User: How does this starting antibody Fv sit on its target, a bacterial DUF3565 domain-containing protein?

Target: MPEYCVNKNLDSQGKNHEVHRLDQHRRKDGTFGYCRWLPKKENQVELGWHLGCAQAVQKSKREHFANSDGCFHCSEECHEG

Starting design: VH: EVQLQQPGPVLVKPGPSVKISCKASGFEIDEEEMHWVKQSHGKSLEWIGLVFEEVGIVYYNQQFKGKATLTVDTSSSTAYMDLNSLTSEDSAVYYCTRLDNGHSVFDVWGTGTTVTVSS VL: QIVLTQSPALMAASPGEKVTITCSVSSSVSGKDLHWYQQKSETSPKPWIYGATNLVSGVPVRFSGSGSGTSYSLTISSMEAEDAATYYCQQQQGLPRTFGGGTKLEIK

In silico complex, binder last:
């Protein structure tokens, strides 16, 4: 069950706060490791442990940023753009 | 030019702790995953854990949880490993190493620190 | 944890001889996460082959890596004295990260 964070800063398009998983996983490029787009620790808001990104995004929307979105790279099923 | 410098051999008694430094030069230590590896006498390499300071991650091999404490001091460009409750089983060479993020290979290794725990 | 078993543990080869070292992996790993390191006496390991097949810059072309899944190999097409070292395979796919037991290669 991964731990998640949300970035305090907006994405490169200035639109959304991205939600990232904090565990190591199989990346899209086939290597195993952490999401390559993790924010610096001072820009992370903890979301805690969740079964998947859907729960983490909903917690973020409820408690932090209504415009929360899944990271395209580590939480793609929750990425809306 | 890229280097990880560790202290030379240390001789310690069973029971207390030892703190091993790993000084980085030629790169920003907090921007890389810094890993630690134990090499036991006779060959075995065992992964201890990592610190990825920039993103606030510390992760331990379960076998070393409670034995090793890993930290990074960005201001001194130094990674540390603290080994507590020393026994003869802790006698080994300890390496710090950097993970190359692109290929996930340990590309830079420290000079190694031989720890000898004697009574 | 993923166990890597290297074979042989110790071998010697004459100059010019072909050398093959194998790494058997207890469960299938992606070749992208299978690496080889060279360690000479009294020195730190050096990355040698990454992603199963890719030579680290400066590694002689007489070295090659191959394999997939549970079986990987490091091959030296023609042994040279400077190739005498211990070689370790390592997997980066699973936690904890694990190494093979090493193959000590000596020159005859």
């Amino acid at each position: 069950m991964p731990e998640y964070c949300v970035n305090k800063n907006l994405d490169s398009q200035g639109k959304n706060h991205e939600v990232h998983r904090l565990d190591q996983h199989r990346r899209k490029d086939g290597t195993f490791g952490y999401c390559r787009w993790l924010p610096k620790k001072e820009n992370q808001v903890e979301l805690g442990w969740h079964l998947g990104c859907a729960q983490a995004v909903q917690k973020s929307k409820r408690e932090h940023f209504a415009n929360s979105d899944g990271c395209f790279h580590c939480s793609e099923e929750c990425h809306e753009g | 030019e890229v280097q990880l410098q560790q202290p030379g051999p240390v001789l310690v008694k069973p029971g207390p702790s030892v703190k091993i430094s790993c000084k980085a030069s030629g790169f920003e230590i907090d921007e890389e995953e810094m890993h630690w590896v134990k090499q036991s006498h006779g060959k075995s390499l065992e992964w201890i854990g990592l610190v990825f300071e920039e993103v606030g991650i510390v992760y331990y091999n379960q076998q070393f949880k409670g034995k090793a404490t890993l930290t990074v001091d960005t201001s001194s460009s130094t990674a540390y490993m603290d080994l507590n409750s020393l026994t003869s089983e802790d006698s080994a060479v300890y390496y710090c190493t950097r993970l190359d993020n692109g290929h996930s290979v340990f590309d830079v290794w420290g000079t190694g620190t031989t720890v000898t725990v004697s009574s | 944890q993923i166990v890597l078993t290297q074979s042989p543990a110790l071998m010697a080869a004459s100059p010019g001889e072909k050398v093959t070292i194998t790494c058997s992996v207890s469960s299938s790993v992606s070749g992208k996460d299978l690496h080889w390191y060279q360690q000479k006496s009294e020195t730190s390991p050096k990355p040698w082959i990454y992603g199963a097949t890719n030579l680290v810059s400066g590694v002689p072309v007489r070295f090659s890596g191959s394999g997939s899944g549970t079986s990987y190999s490091l091959t030296i097409s023609s042994m040279e004295a400077e190739d005498a070292a211990t070689y370790y395979c390592q997997q980066q796919q699973g936690l904890p990260r694990t190494f093979g037991g090493g193959t000590k290669l000596e020159i005859k």

Expert: All structures and binding effects here are model predictions, not experimental findings. Numbering runs sequentially along each chain, and "heavy" and "light" mark the antibody's residues.

Heavy Glu33, Leu50 and Ile57 gather around target Tyr34. In CDR-H2, heavy Glu53, Glu54 and Val55 meet target Leu38, Lys40, Lys41 and Gln44, while heavy Asn101 in CDR-H3 hydrogen-bonds to target Arg36. Light Lys32 and Asp33 in CDR-L1, with light Gln93, Leu95 and Arg97 in CDR-L3, cover target Gln24, Arg26, Asp29, Gly30 and Phe32.

User: In the first step, does the heavy p.Ser104Ile variant hold the target more tightly?

Expert: Seemingly yes; its predicted grip tightens. Serine at this CDR-H3 position only grazes target Arg27, Thr31 and Phe32, whereas isoleucine rests against Thr31. The larger side chain probably fills spare room beside that strand. This becomes the running best.

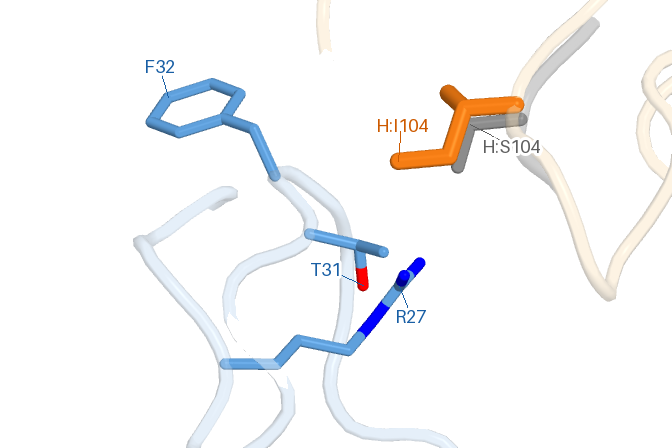
Heavy p.Ser104Ile is shown with the old side chain gray, the new one orange, and target Arg27, Thr31 and Phe32 blue. Throughout, dashed lines are the polar contacts of just the one model drawn; the discussion ignores those that don't recur across predictions.

User: Is heavy p.Asn101Gln with light p.Ser30Lys likely to hurt the interaction?

Expert: No, the predicted interaction stays about the same. Heavy Gln101 keeps the hydrogen bond from its backbone to target Arg36, which needs no particular side chain. In CDR-L1, light Lys30 leans on target Arg26, which serine hardly reaches, though their like charges may offset any benefit. Neither mutation is kept.

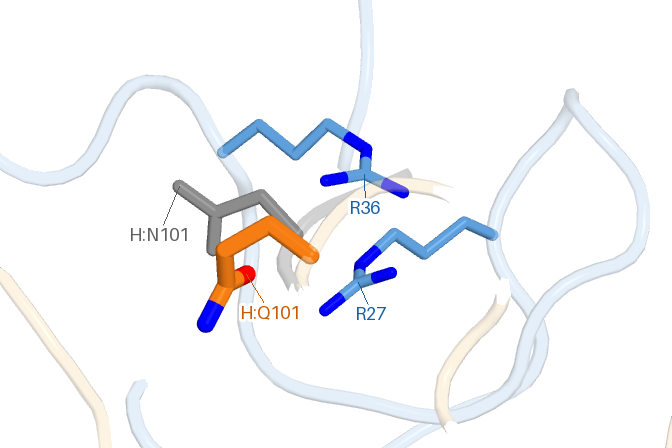
Heavy p.Asn101Gln is shown with target Arg27 and Arg36.

User: Rank heavy p.Leu50Phe plus light p.Leu95Ile against the running best: which binds more strongly?

Expert: The running best, by a wide predicted margin, so it stays. Heavy Phe50 in CDR-H2 meets target Tyr34 as leucine does, and light Ile95 touches target Phe32 as well as Gln24. However, heavy Glu33 loses contact with Tyr34. The added ring may crowd that spot, but neither mutation can be blamed separately.

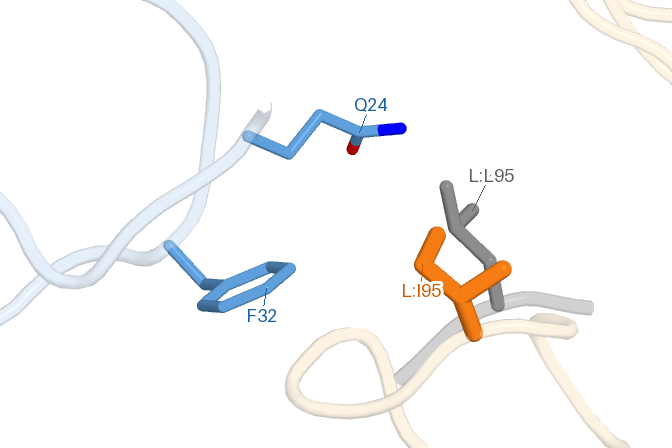
Light p.Leu95Ile is shown with target Gln24 and Phe32.

User: How does light p.Leu95Asn alter recognition of the target?

Expert: Predicted recognition improves. Leucine simply lies against target Gln24, while asparagine hydrogen-bonds to it and rests on target Phe32. The backbone of light Gln93 also gains a hydrogen bond to target Arg26. An amide plausibly suits the glutamine opposite because each can donate and accept hydrogen bonds. The mutation is carried forward.

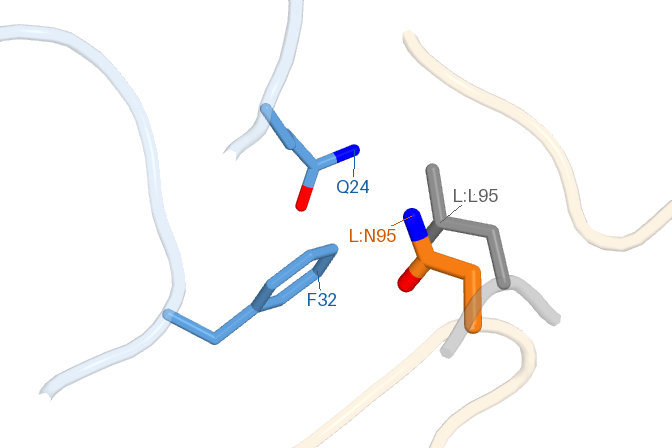
Light p.Leu95Asn is shown with target Gln24 and Phe32.

User: Does heavy p.Leu50Gln improve complementarity at the interface?

Expert: No, modelled binding worsens. Glutamine keeps leucine's contact with target Tyr34 and adds a hydrogen bond to target Gln24, but light Asn95 loses its own bond to that residue. The two antibody amides may compete for one partner. Leucine stays.

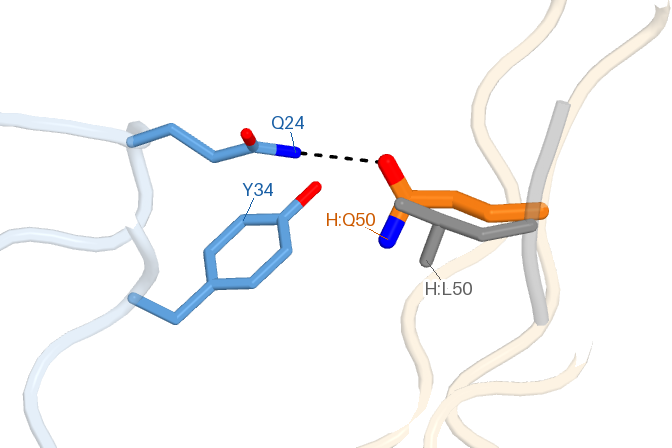
Heavy p.Leu50Gln is shown with target Gln24 and Tyr34.

User: Can heavy p.Ile104Ala be regarded as beneficial for engaging the target?

Expert: No, it is predicted to be highly detrimental. Isoleucine's contact with target Thr31 disappears, and alanine finds no lasting partner. Light Gln93 also loses its backbone bond to target Arg26, and light Asn95 comes away from target Phe32. A methyl group seems too small to support this patch, so the mutation is dropped.

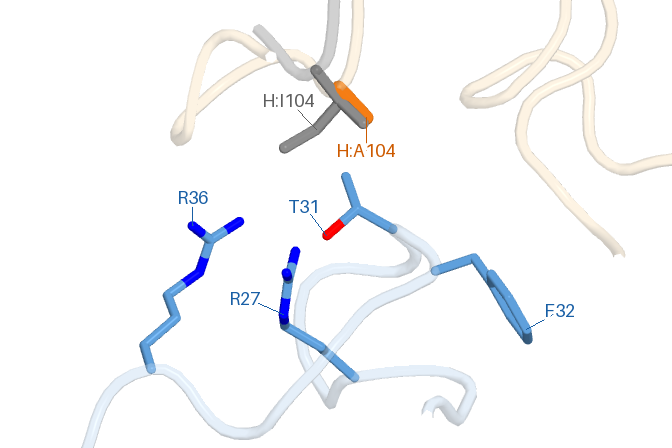
Heavy p.Ile104Ala is shown with target Arg27, Thr31, Phe32 and Arg36.

User: Does the variant with heavy p.Glu54Arg and heavy p.Ile104Asn hold on more tightly?

Expert: Yes, according to the prediction. Heavy Arg54 retains glutamate's contacts with target Lys40 and Lys41 and adds a hydrogen bond to the backbone of target Leu38. Heavy Asn104 still lies against target Thr31 and, unlike isoleucine, bonds to the backbone of target Phe32. Light Asp33 picks up the same contacts with Thr31 and Phe32.

Salt bridges from heavy Glu53 to target Lys41 and light Asp33 to target Arg26 are lost, as is light Gln93's backbone bond to Arg26. Satisfying the target's backbone may outweigh these losses, though the credit cannot be divided. Both mutations enter the running best.

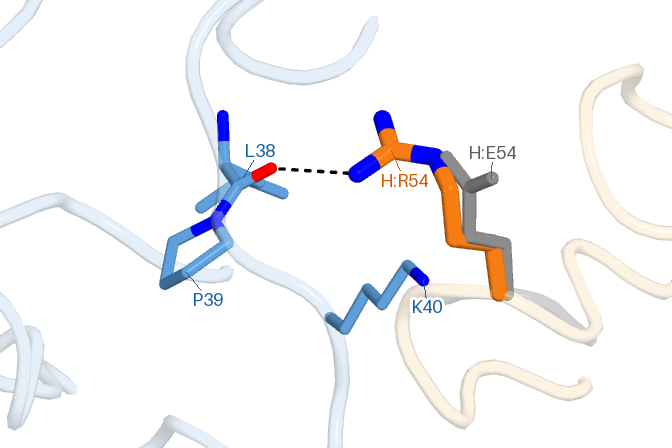
Heavy p.Glu54Arg is shown with target Leu38, Pro39 and Lys40.

User: Is heavy p.Ile57Phe likely to hurt the interaction?

Expert: No, computed binding is about the same. This CDR-H2 isoleucine touches target Tyr34, and phenylalanine also reaches target Leu22 and Leu38. Light Gln93 gains a hydrogen bond to the backbone of target Gly30. The contacts do not explain the lack of improvement, and isoleucine stays.

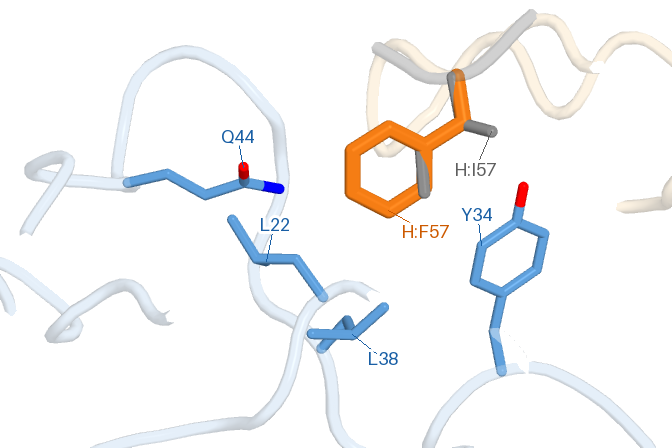
Heavy p.Ile57Phe is shown with target Leu22, Tyr34, Leu38 and Gln44.

User: Which binds more strongly, heavy p.Gly56Asp or the running best?

Expert: Neither; their predictions look equivalent. In CDR-H2, aspartate settles against target Lys41, which glycine only brushes, and light Gln93 bonds to the backbone of target Gly30. Hydrogen bonds from heavy Val55 to target Gln44 and from the heavy Asn101 side chain to target Arg36 disappear. Gains and losses may cancel, and glycine is retained.

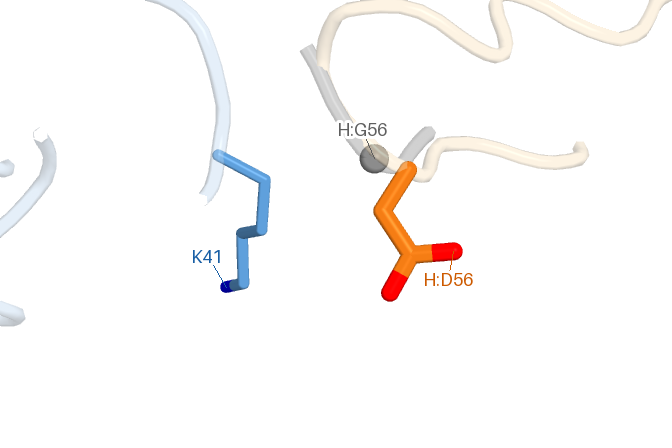
Heavy p.Gly56Asp is shown with target Lys41.

User: How does heavy p.Tyr59Trp alter recognition?

Expert: Predicted recognition worsens. This CDR-H2 tyrosine skims target Gln24 and Tyr34, while tryptophan skims only Tyr34. Light Arg97 also loses contact with target Phe32, suggesting that the bulkier ring disturbs its surroundings without adding anything useful. Tyrosine stays.

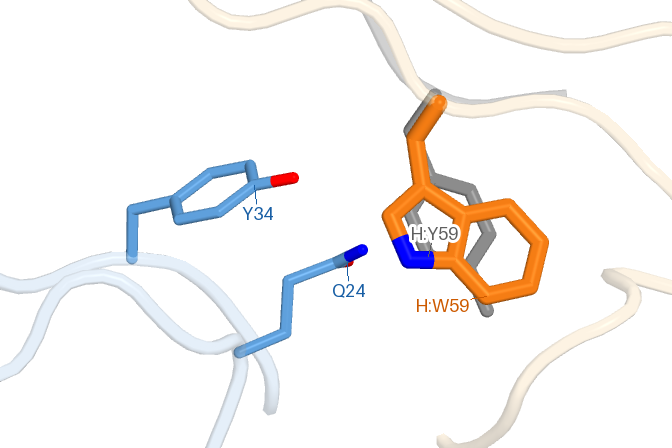
Heavy p.Tyr59Trp is shown with target Gln24 and Tyr34.

User: Do light p.Asp33Glu and light p.Asn95Lys together improve complementarity?

Expert: No, binding is expected to weaken. Light Glu33 preserves aspartate's contacts and, along with light Gln93, gains packing against target Phe32. But light Lys95 gives up asparagine's bond to target Gln24 and its contact with Phe32. Heavy Asn104 also leaves target Thr31, and light Arg97 leaves Phe32. Lysine is a plausible cause, though this step does not isolate it. Both mutations are dropped.

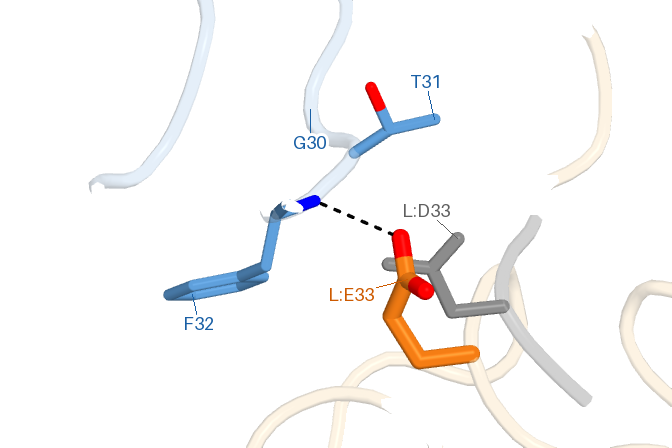
Light p.Asp33Glu is shown with target Gly30, Thr31 and Phe32.

User: Can heavy p.Glu33Trp with light p.Arg97Asn be regarded as beneficial?

Expert: No, the pair is strongly detrimental in the prediction. In CDR-H1, tryptophan meets target Tyr34 as glutamate does. Light Arg97 bonds to target Gln24 and lies against target Phe32, whereas the shorter asparagine holds neither. Heavy Glu53 regains its salt bridge to target Lys41, and the heavy Asn101 side chain switches from target Arg36 to Arg27. Losing arginine's reach may matter, but so may tryptophan's bulk. Neither is kept.

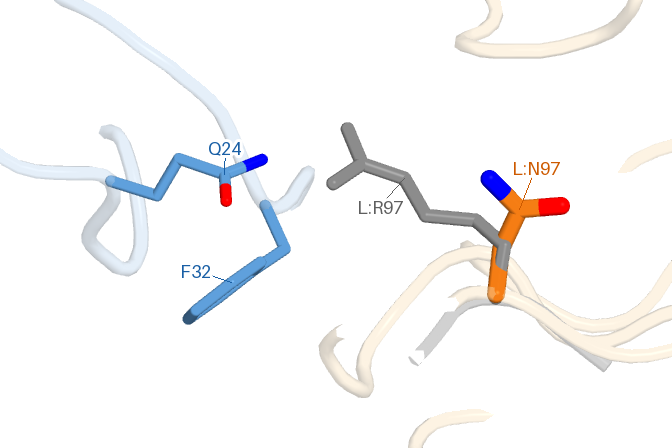
Light p.Arg97Asn is shown with target Gln24 and Phe32.

User: Does the heavy p.Asn101Asp variant hold the target more tightly?

Expert: Seemingly not; its modelled grip stays similar. Asparagine already hydrogen-bonds to target Arg36 and rests against it. Aspartate keeps the backbone bond and packing while forming salt bridges with target Arg27 and Arg36. The cost of stripping water from a charged group may absorb that gain. Asparagine stays.

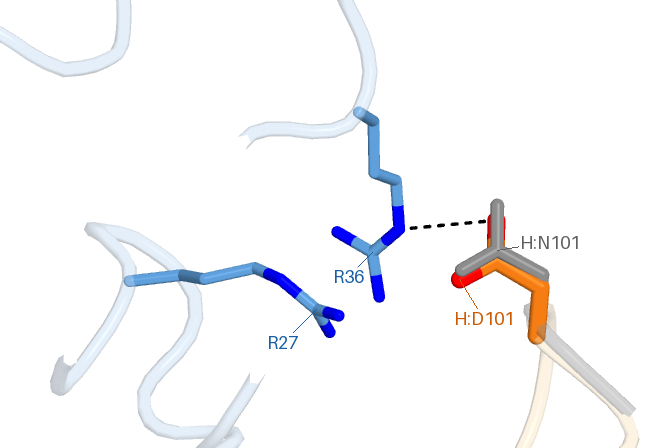
Heavy p.Asn101Asp is shown with target Arg27 and Arg36.

User: Is light p.Asn95Ser likely to hurt the interaction?

Expert: Yes, it is predicted to hurt. Asparagine's hydrogen bond to target Gln24 dwindles to a glancing touch, and both this position and light Arg97 lose contact with target Phe32. Serine is polar but probably too short. The running best is unchanged.

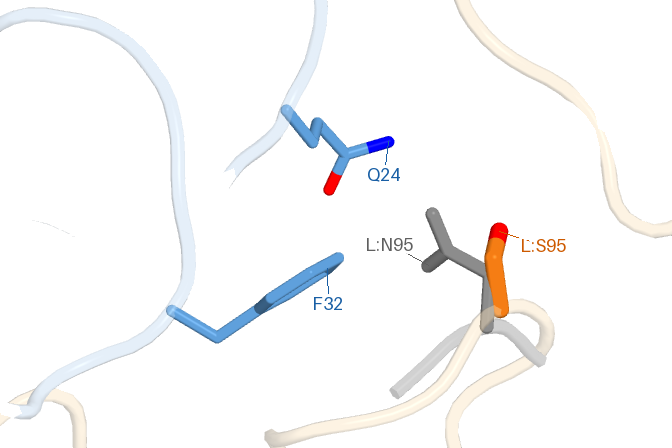
Light p.Asn95Ser is shown with target Gln24 and Phe32.

User: Rank heavy p.Asn104Arg against the running best: which binds more strongly?

Expert: The running best is predicted to bind far more strongly. Arginine keeps asparagine's contacts with target Thr31 and Phe32 but presses its positive charge against target Arg27. Heavy Asn101 shifts its hydrogen bonds from target Arg36 to Arg27, and light Arg97 leaves Phe32. Repulsion and crowding probably outweigh a restored salt bridge between light Asp33 and target Arg26. The mutation is dropped.

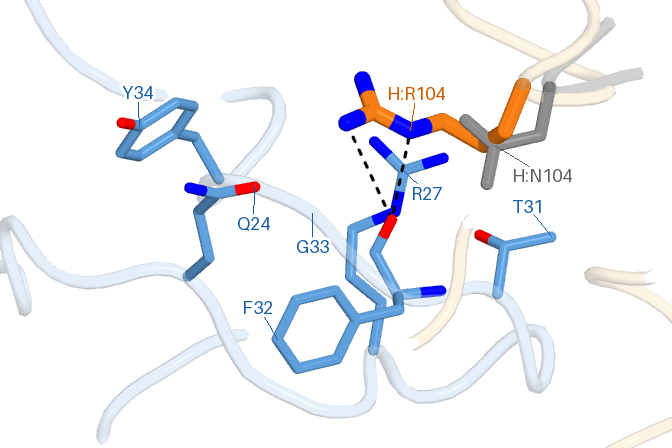
Heavy p.Asn104Arg is shown with target Gln24, Arg27, Thr31, Phe32, Gly33 and Tyr34.

User: Which design is best overall?

Expert: It carries heavy p.Glu54Arg, heavy p.Ser104Asn and light p.Leu95Asn. It is predicted to bind far better than the start, with a confidently modelled interface.

Final design: VH: EVQLQQPGPVLVKPGPSVKISCKASGFEIDEEEMHWVKQSHGKSLEWIGLVFERVGIVYYNQQFKGKATLTVDTSSSTAYMDLNSLTSEDSAVYYCTRLDNGHNVFDVWGTGTTVTVSS VL: QIVLTQSPALMAASPGEKVTITCSVSSSVSGKDLHWYQQKSETSPKPWIYGATNLVSGVPVRFSGSGSGTSYSLTISSMEAEDAATYYCQQQQGNPRTFGGGTKLEIK

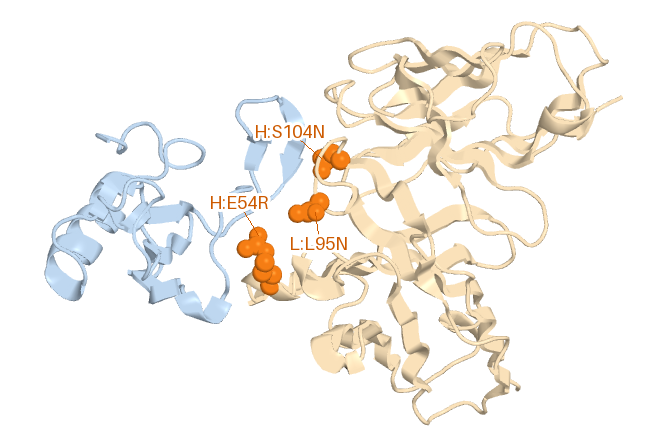
The whole final complex is shown with the target pale blue, the binder pale orange, and side chains that differ from the start as orange spheres.

User: What does this target want from a binder?

Expert: The predictions favor polar side chains long enough to hydrogen-bond and pack at once. Light Asn95 and Arg97 do both at target Gln24 and Phe32, and every variant that loses the contact between Arg97 and Phe32 fares worse. Heavy 104 needs a medium-sized residue against target Thr31: isoleucine helps alone, and asparagine, which also bonds to the target backbone, does better in combination with heavy Arg54. Light Asp33 engages the same strand.

Heavy Glu33, Leu50 and Ile57 supply the packing around target Tyr34, with phenylalanine tolerated at 57. Heavy Arg54 and Val55 hold the target stretch from Leu38 to Gln44, largely through hydrogen bonds involving backbone atoms. Heavy 101 accepts an amide or aspartate opposite target Arg36.

The predictions disfavor alanine or arginine at heavy 104, serine at light 95, glutamine at heavy 50 and tryptophan at heavy 59. Extra salt bridges or broader contact do not reliably improve modelled binding, so additions should preserve the network around target Gln24, Thr31 and Phe32.